# Fitting an antibody to YedF, swap by swap

The target is the sulfurtransferase-like selenium metabolism protein YedF, from Bacillales: MVIDYTLDLRGEPCPFPVIYSLETLKDMKKGEVLQVIADCPASFKNVPEEVVKHGYTLAKEPYKDGQDLYFFIQV

The starting binder is an antibody Fv: VH: QVQLVQSGAEVKKPGASVKVSCKAFGYTSTFPAIHWVRQAPGQGLEWVGWIRILSGRTNYAQKFQGRVTMTRDTSISTAYMELSRLRSDDTAVYYCARDTPLFGTLDIWGQGTMVTVSS VL: DIQMTQSPSSVSASVGDRVTIACRASESVSKYLNWYQQRPGKAPQLLIYAASRLASGVPSRFSGSGSGTDFTLTINSLQPEDFATYYCQQSRNGRLTFGGGTKLEIK

In silico complex, binder last:
Amino acid sequence: MVIDYTLDLRGEPCPFPVIYSLETLKDMKKGEVLQVIADCPASFKNVPEEVVKHGYTLAKEPYKDGQDLYFFIQV
Amino acid sequence: QVQLVQSGAEVKKPGASVKVSCKAFGYTSTFPAIHWVRQAPGQGLEWVGWIRILSGRTNYAQKFQGRVTMTRDTSISTAYMELSRLRSDDTAVYYCARDTPLFGTLDIWGQGTMVTVSS
Amino acid sequence: DIQMTQSPSSVSASVGDRVTIACRASESVSKYLNWYQQRPGKAPQLLIYAASRLASGVPSRFSGSGSGTDFTLTINSLQPEDFATYYCQQSRNGRLTFGGGTKLEIK
Repeated sequence: MVIDYTLDLRGEPCPFPVIYSLETLKDMKKGEVLQVIADCPASFKNVPEEVVKHGYTLAKEPYKDGQDLYFFIQV
Repeated sequence: QVQLVQSGAEVKKPGASVKVSCKAFGYTSTFPAIHWVRQAPGQGLEWVGWIRILSGRTNYAQKFQGRVTMTRDTSISTAYMELSRLRSDDTAVYYCARDTPLFGTLDIWGQGTMVTVSS
Repeated sequence: DIQMTQSPSSVSASVGDRVTIACRASESVSKYLNWYQQRPGKAPQLLIYAASRLASGVPSRFSGSGSGTDFTLTINSLQPEDFATYYCQQSRNGRLTFGGGTKLEIK
């Protein structure tokens, strides 16, 4: 999988990882993949749910590495 | 439509501090960050740091760590940069610029604020 | 810190010429490379983002290319308003650095 862009949102409190992810995805071209990194626990559920509601897809299943949460969203 | 307007020129002595403001105008903007970039007379662009507008989180260039503080007041759509213990080589035009979260791209710039540090 | 090296530092050219400006990063910045135009006495303006994407309102005579460490800004059919200083800027690690600039002067 080719990751086109990375958005590192560690240190941002909820709900900002969702907000910033959605704002970034609006500016991306169809087919591009955004990697999002966050560490607010609620983001593990909320980021995938909200991006799917907005019509984007998950290019890979979200996973955790310690406190860090990894998401892969395709436009 | 979106515009960044900065505070006026400042003349300071070595050892003093300066606080520059950057007010956003236009339609609702959820821009994630404001960056500060400076340019000494006749020189290139130098990144000072950024502040995330909603969270208030900051990231400073190592050169300015310990001397710069960036803040914001979301109620008046204004970001601030304060630089302390000024030296003559801090003489520069200081720009604010908005970022999108995509790539650290500075798509709208303020007009610049000249800060002159002289004895 | 990722260092950005621009070349040349200045170039003289005529209206209608094709000009190429190079930017090299000390380590890979992937596509996280932007170009700015600065006219004398004015703030910089975004020209190219993500290595090759034109910013809104930028004429098609401007183009960017490259990925990784080596990047190029090309101006085809130079116009009088294009005489300015050009800067590259990387953003890969959330800590921005600019190239030293390339001044484009009328011949």

The site on YedF combines a helical face carrying Phe16, Tyr20, Thr24 and Asp27, a strand running from Tyr5 to Asp8, and the loop between them, which holds Glu12. Target Lys29 and Glu32 add further charges. Numbering is sequential along each chain rather than by an antibody scheme.

All structures and outcomes here are computed predictions, plausible but unconfirmed by measurement. Each mutant is compared with the template, the best design up to that point.

## 1. Heavy-chain Arg52Thr

Q: Is heavy-chain Arg52Thr predicted to let the binder engage YedF more strongly?

A: No, less strongly. This CDR-H2 swap trades a long, positive side chain for a short, neutral one. Neither the starting design nor the mutant can be placed reliably on the target, so contacts cannot explain the loss. Arginine stays.

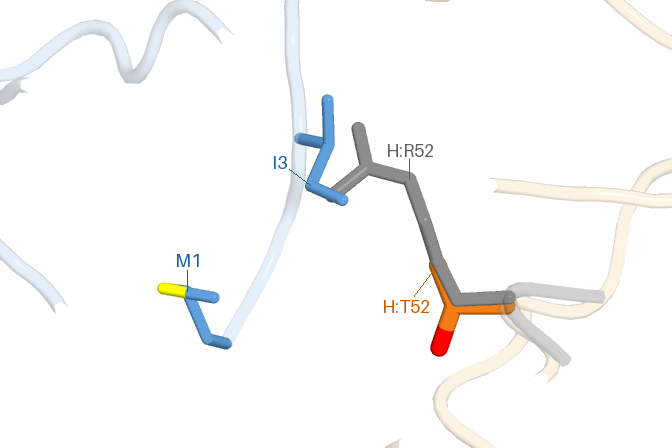
Heavy-chain Arg52Thr near target Met1 and Ile3, with the old binder laid onto the new pose, the old side chain gray, the new one orange and target residues blue. The close-ups each come from a single predicted structure, whose polar contacts are dashed; the text goes by what most predictions agree on, which may be fewer bonds.

## 2. Heavy-chain Ser55His

Q: Which better describes heavy-chain Ser55His in the model: a stronger binder than the template, or a weaker one?

A: A weaker one, by prediction. An imidazole ring replaces a small hydroxyl side chain in CDR-H2. Its bulk may be unwelcome, but with both poses uncertain that is only a guess. We keep serine.

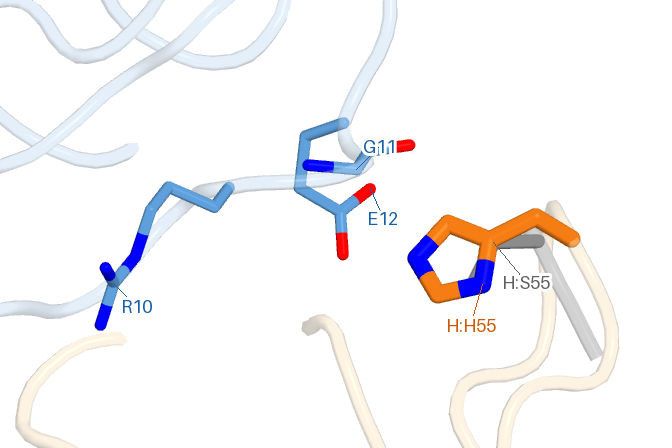
Heavy-chain Ser55His beside target Arg10, Gly11 and Glu12, with the old binder laid onto the new pose.

## 3. Heavy-chain Leu102Trp/light-chain Tyr32His

Q: Is the antibody expected to bind better with heavy-chain Leu102Trp/light-chain Tyr32His?

A: No, about the same. CDR-H3 gains a large ring while CDR-L1 takes a smaller, more polar one. There is still no trustworthy pose, and the swaps could be individually neutral or could cancel out. Neither is kept.

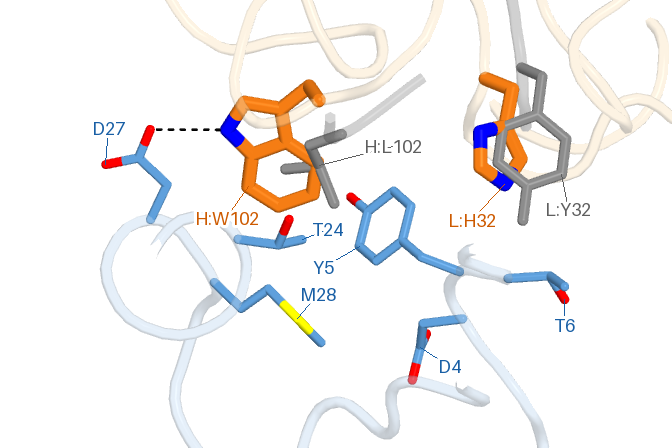
Heavy-chain Leu102Trp/light-chain Tyr32His with target Tyr5, Thr6, Thr24 and Asp27.

## 4. Light-chain Ser30Gly

Q: Will light-chain Ser30Gly let the modelled binder engage the target more strongly?

A: Yes, more strongly. The complex now has a credible pose, although the new CDR-L1 glycine makes no lasting contact with YedF. Glycine permits backbone angles that other residues resist, so it may help the loop settle, but the contacts do not establish this. The mutant becomes the template.

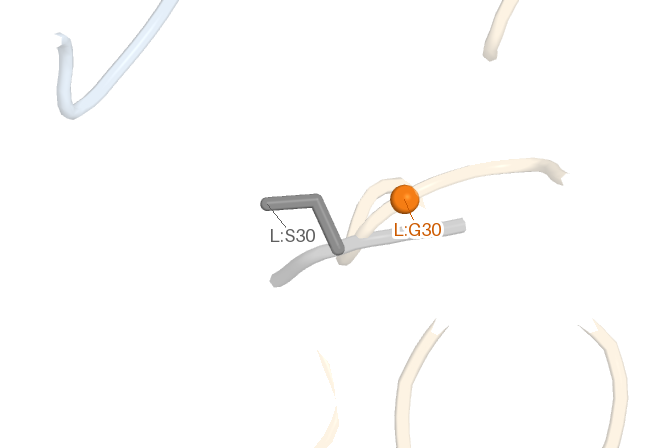
Light-chain Ser30Gly, with no target residue near enough to draw.

## 5. Heavy-chain Arg52Met

Q: Should we expect heavy-chain Arg52Met to make a stronger binder than the template, or a weaker one?

A: A weaker one. In the template, this arginine lies against target Glu12 and Tyr20 and forms a salt bridge with the glutamate. Methionine is also long and flexible but has no charge, and the mutant's placement becomes uncertain. Losing the charge pair is a likely cause, and the swap is dropped.

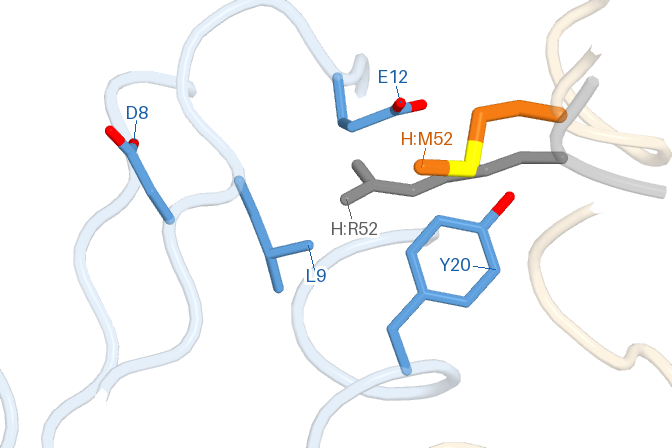
Heavy-chain Arg52Met among target Asp8, Leu9, Glu12 and Tyr20.

## 6. Heavy-chain Leu102Asn

Q: Does predicted binding get better with heavy-chain Leu102Asn?

A: No, worse. The CDR-H3 leucine rests against target Tyr5 and Thr24, spanning strand and helix. Asparagine is similar in size, but its amide is costly to bury without hydrogen-bond partners. The mutant has no dependable pose, which suggests that this spot prefers a nonpolar group. Leucine remains.

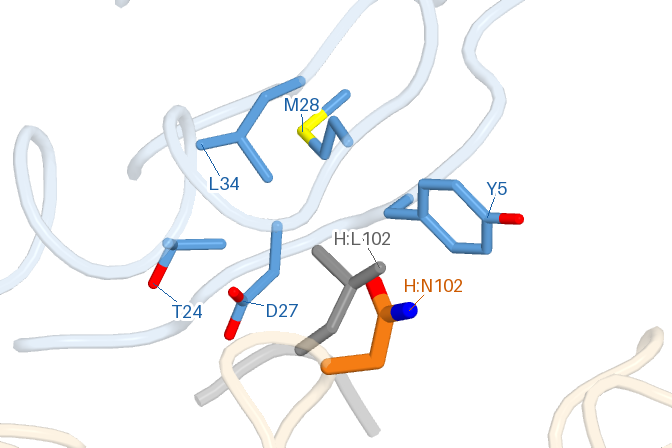
Heavy-chain Leu102Asn laid onto the template's pose, near target Tyr5, Thr24 and Met28.

## 7. Light-chain Lys31Phe

Q: Will light-chain Lys31Phe let the binder hold YedF more strongly in the model?

A: No, far less strongly. This CDR-L1 lysine only grazes target Tyr5, yet with phenylalanine the antibody no longer docks convincingly. So faint a contact does not explain so large a loss. Perhaps a positive charge suits the neighbourhood of target Asp4 better than an oily ring does. The template is unchanged.

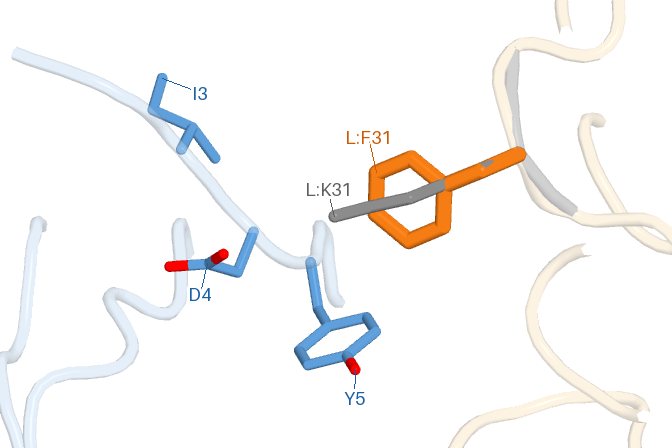
Light-chain Lys31Phe laid onto the template's pose, beside target Ile3, Asp4 and Tyr5.

## 8. Heavy-chain Phe103Lys/light-chain Arg53Tyr

Q: Is heavy-chain Phe103Lys/light-chain Arg53Tyr computed to be a stronger binder than the template, or a weaker one?

A: A weaker one. The CDR-L2 arginine forms a salt bridge with target Glu32, which tyrosine cannot reproduce. The CDR-H3 phenylalanine has no persistent target contact, though it might support its own loop. The mutant's pose is unresolved, and either swap could be responsible. Both are discarded.

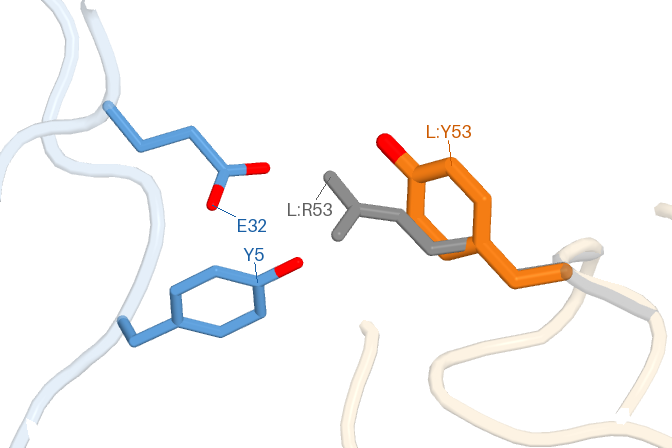
Light-chain Arg53Tyr laid onto the template's pose, with target Tyr5 and Glu32.

## 9. Heavy-chain Pro32Gly/Leu54Ile

Q: Does the modelled antibody bind better with heavy-chain Pro32Gly/Leu54Ile?

A: No, worse. The CDR-H1 proline leans on target Tyr20, while the CDR-H2 leucine meets target Phe16 and hydrogen-bonds to Tyr20 through its backbone. The mutant cannot be placed with confidence. Glycine removes a rigid packing surface and isoleucine moves a branch closer to the backbone, so either might disturb the fit to these aromatic rings. Neither goes forward.

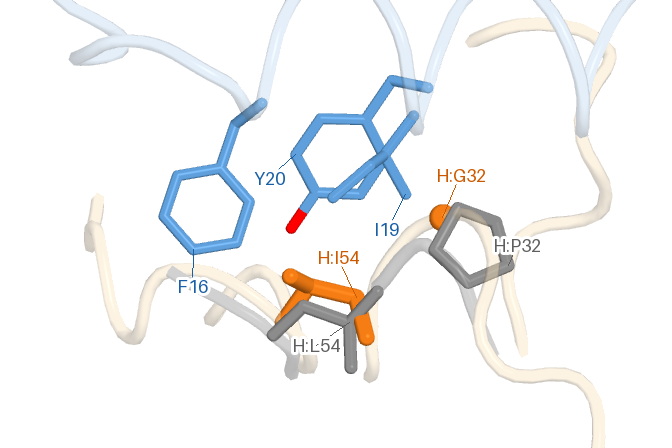
Heavy-chain Pro32Gly/Leu54Ile laid onto the template's pose, facing target Phe16, Ile19 and Tyr20.

## 10. Heavy-chain Pro32Gly/Arg52Tyr

Q: Is heavy-chain Pro32Gly/Arg52Tyr expected to engage the target more strongly?

A: No, far less strongly. The swaps remove both the proline ring beside target Tyr20 and the charge paired with target Glu12, and no reliable pose emerges. We cannot divide the blame, although the result agrees with the earlier losses when threonine or methionine replaces this arginine. The template stands.

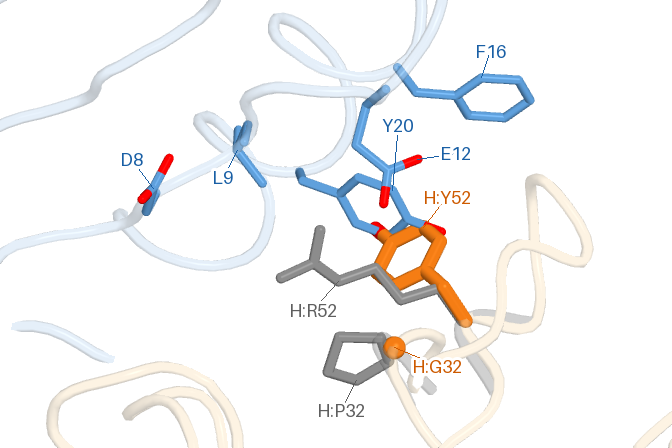
Heavy-chain Pro32Gly/Arg52Tyr laid onto the template's pose, near target Glu12, Phe16 and Tyr20.

## 11. Heavy-chain Ser55Phe/Pro101Glu

Q: Which prediction fits heavy-chain Ser55Phe/Pro101Glu: a stronger binder than the template, or a weaker one?

A: A much weaker one. The serine hydrogen-bonds to target Glu12, touches Phe16 and bonds to Tyr20 through its backbone. The CDR-H3 proline sits against target Glu23 and Thr24. Phenylalanine replaces the serine's hydroxyl with bulk, and glutamate would put a negative charge beside target Glu23. Either could account for the loss and the mutant's uncertain placement. We keep neither.

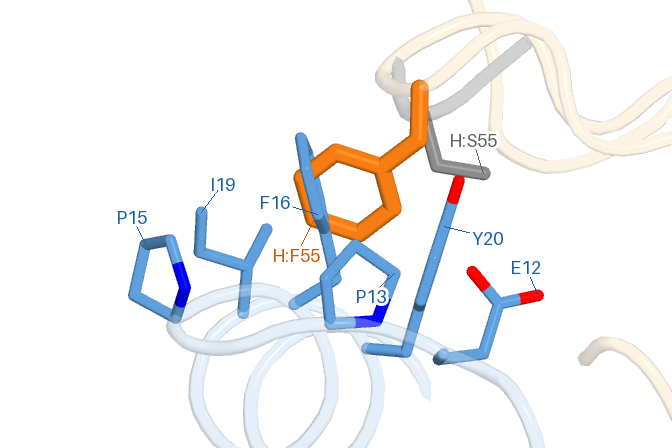
Heavy-chain Ser55Phe laid onto the template's pose, among target Glu12, Pro13, Phe16 and Tyr20.

## 12. Heavy-chain Pro32Phe/Leu54Val

Q: Is the antibody predicted to bind better with heavy-chain Pro32Phe/Leu54Val?

A: Yes, better. Phenylalanine keeps the proline's contact with target Tyr20 and also reaches Leu9. Valine stays against target Phe16 and adds Pro13, though the leucine's backbone hydrogen bond to Tyr20 is gone. Elsewhere, light-chain Arg53 comes up against target Lys29, bringing like charges close.

Improved nonpolar packing plausibly outweighs these costs, but neither swap can claim the gain alone. Both enter the template.

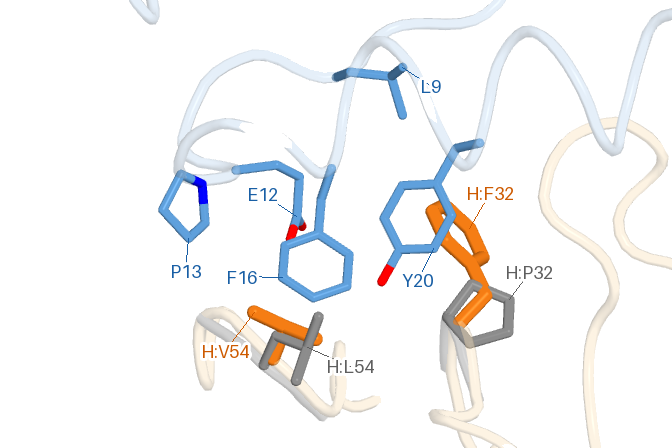
Heavy-chain Pro32Phe/Leu54Val with target Leu9, Pro13, Phe16 and Tyr20, the old binder laid onto the new pose.

## 13. Heavy-chain Val54Tyr

Q: Will heavy-chain Val54Tyr strengthen the computed grip on YedF?

A: No, it greatly weakens it. Valine touches target Pro13 and Phe16, whereas tyrosine retains only Phe16. Pairing aromatic rings can be favorable, but this one may be too large for the space where loop meets helix. The missing Pro13 contact is probably not the whole explanation, since leucine lacks it too. Valine stays.

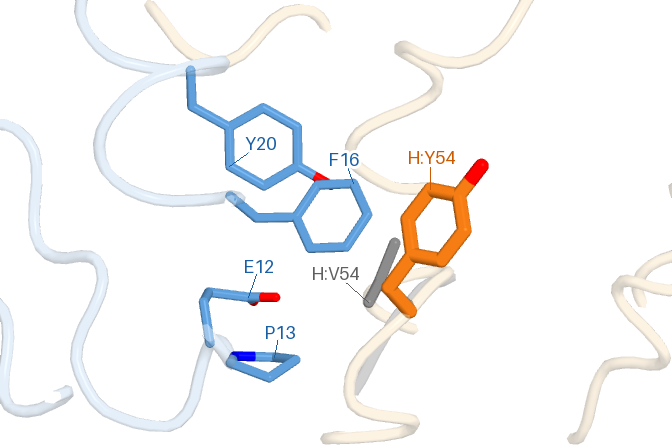
Heavy-chain Val54Tyr beside target Glu12, Pro13, Phe16 and Tyr20.

## 14. Heavy-chain Phe32Trp/Leu102Trp

Q: Is heavy-chain Phe32Trp/Leu102Trp modelled as a stronger binder than the template, or a weaker one?

A: A far weaker one. The template fits the phenylalanine against target Leu9 and Tyr20, and the leucine against target Tyr5 and Thr24. With tryptophans in their places the pose becomes unreliable, possibly through crowding. Leu102Trp also appears in mutant 3 with no net loss, but its partner swap and template differ there, so we cannot single out a culprit. Both are dropped.

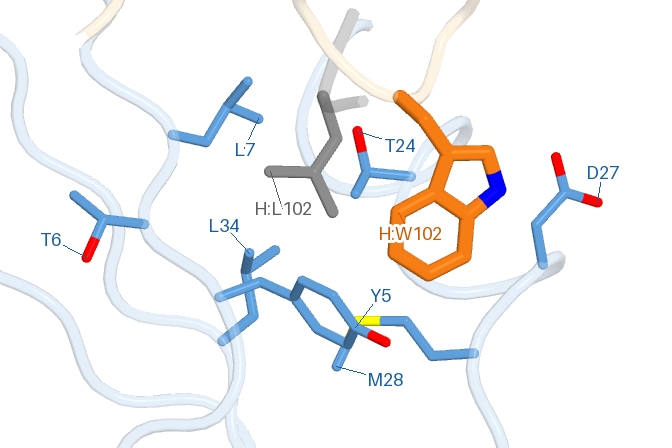
Heavy-chain Leu102Trp among target Tyr5, Leu7, Thr24 and Met28.

## 15. Light-chain Tyr32Glu

Q: Does the antibody bind better in the model with light-chain Tyr32Glu?

A: Yes, far better. The CDR-L1 tyrosine lies against target Tyr5 and hydrogen-bonds to the backbone of Thr6. Glutamate preserves both interactions, while also packing against target Thr6 and bonding to its side-chain hydroxyl, a good partner for a carboxylate.

The pose shifts as well. Light-chain Lys31 gains a backbone-to-backbone hydrogen bond with target Asp4, heavy-chain Phe31 meets target Tyr20, and heavy-chain Leu102 reaches target Asp27. Meanwhile heavy-chain Phe32 leaves target Leu9 and Tyr20, and heavy-chain Val54 leaves target Pro13. The gain probably reflects this reseating along with the local bonding. The swap is kept.

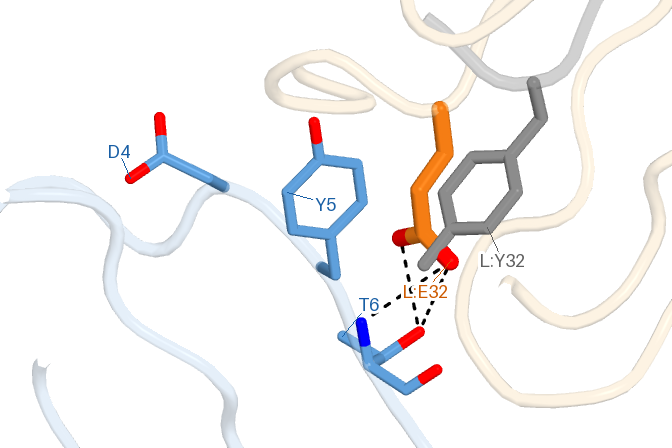
Light-chain Tyr32Glu with target Asp4, Tyr5 and Thr6.

## The resulting design

Mutant 15 is the best overall, with far stronger predicted binding than the start and a confidently modelled interface. It carries heavy-chain Pro32Phe/Leu54Val and light-chain Ser30Gly/Tyr32Glu.

Its sequence is: VH: QVQLVQSGAEVKKPGASVKVSCKAFGYTSTFFAIHWVRQAPGQGLEWVGWIRIVSGRTNYAQKFQGRVTMTRDTSISTAYMELSRLRSDDTAVYYCARDTPLFGTLDIWGQGTMVTVSS VL: DIQMTQSPSSVSASVGDRVTIACRASESVGKELNWYQQRPGKAPQLLIYAASRLASGVPSRFSGSGSGTDFTLTINSLQPEDFATYYCQQSRNGRLTFGGGTKLEIK

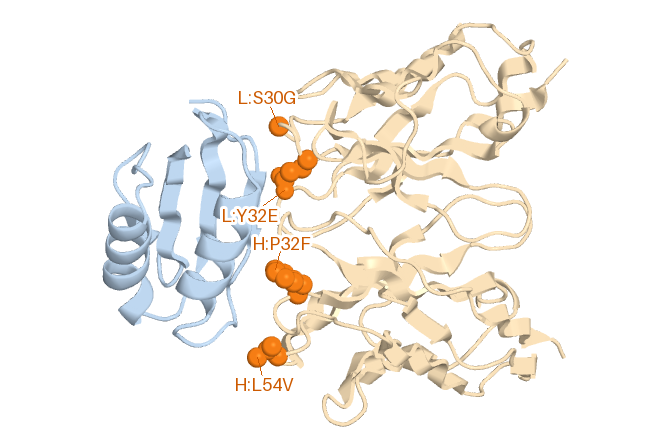
The whole final complex, with YedF pale blue, the binder pale orange and side chains that differ from the start as orange spheres.

## What YedF wants from a binder

Along the target's first strand and the residues leading into it, the predictions favor polar partners. Light-chain Glu32 bonds to target Thr6, while light-chain Lys31 pairs with the backbone of target Asp4 and forms a salt bridge with target Glu32. Light-chain Arg92 and Asn93, never varied, add hydrogen bonds to target Ile3 and Thr6. Glycine is preferred to serine at light-chain position 30, apparently for indirect reasons.

At target Glu12, they favor a positive charge and a small hydrogen-bond donor, supplied by heavy-chain Arg52 and Ser55. Along the helix, they favor nonpolar groups of fitting size: heavy-chain Val54 on target Phe16, heavy-chain Pro101 by target Glu23, and heavy-chain Leu102 between target Tyr5 and Asp27. Heavy-chain Phe31, also never varied, covers target Ile19 and Tyr20.

The predictions argue against stripping the charge from heavy-chain Arg52, making heavy-chain Leu102 polar, or placing aromatic rings at heavy-chain positions 54 and 55 or light-chain position 31. They favor matched charge, hydrogen bonding and shape over sheer bulk.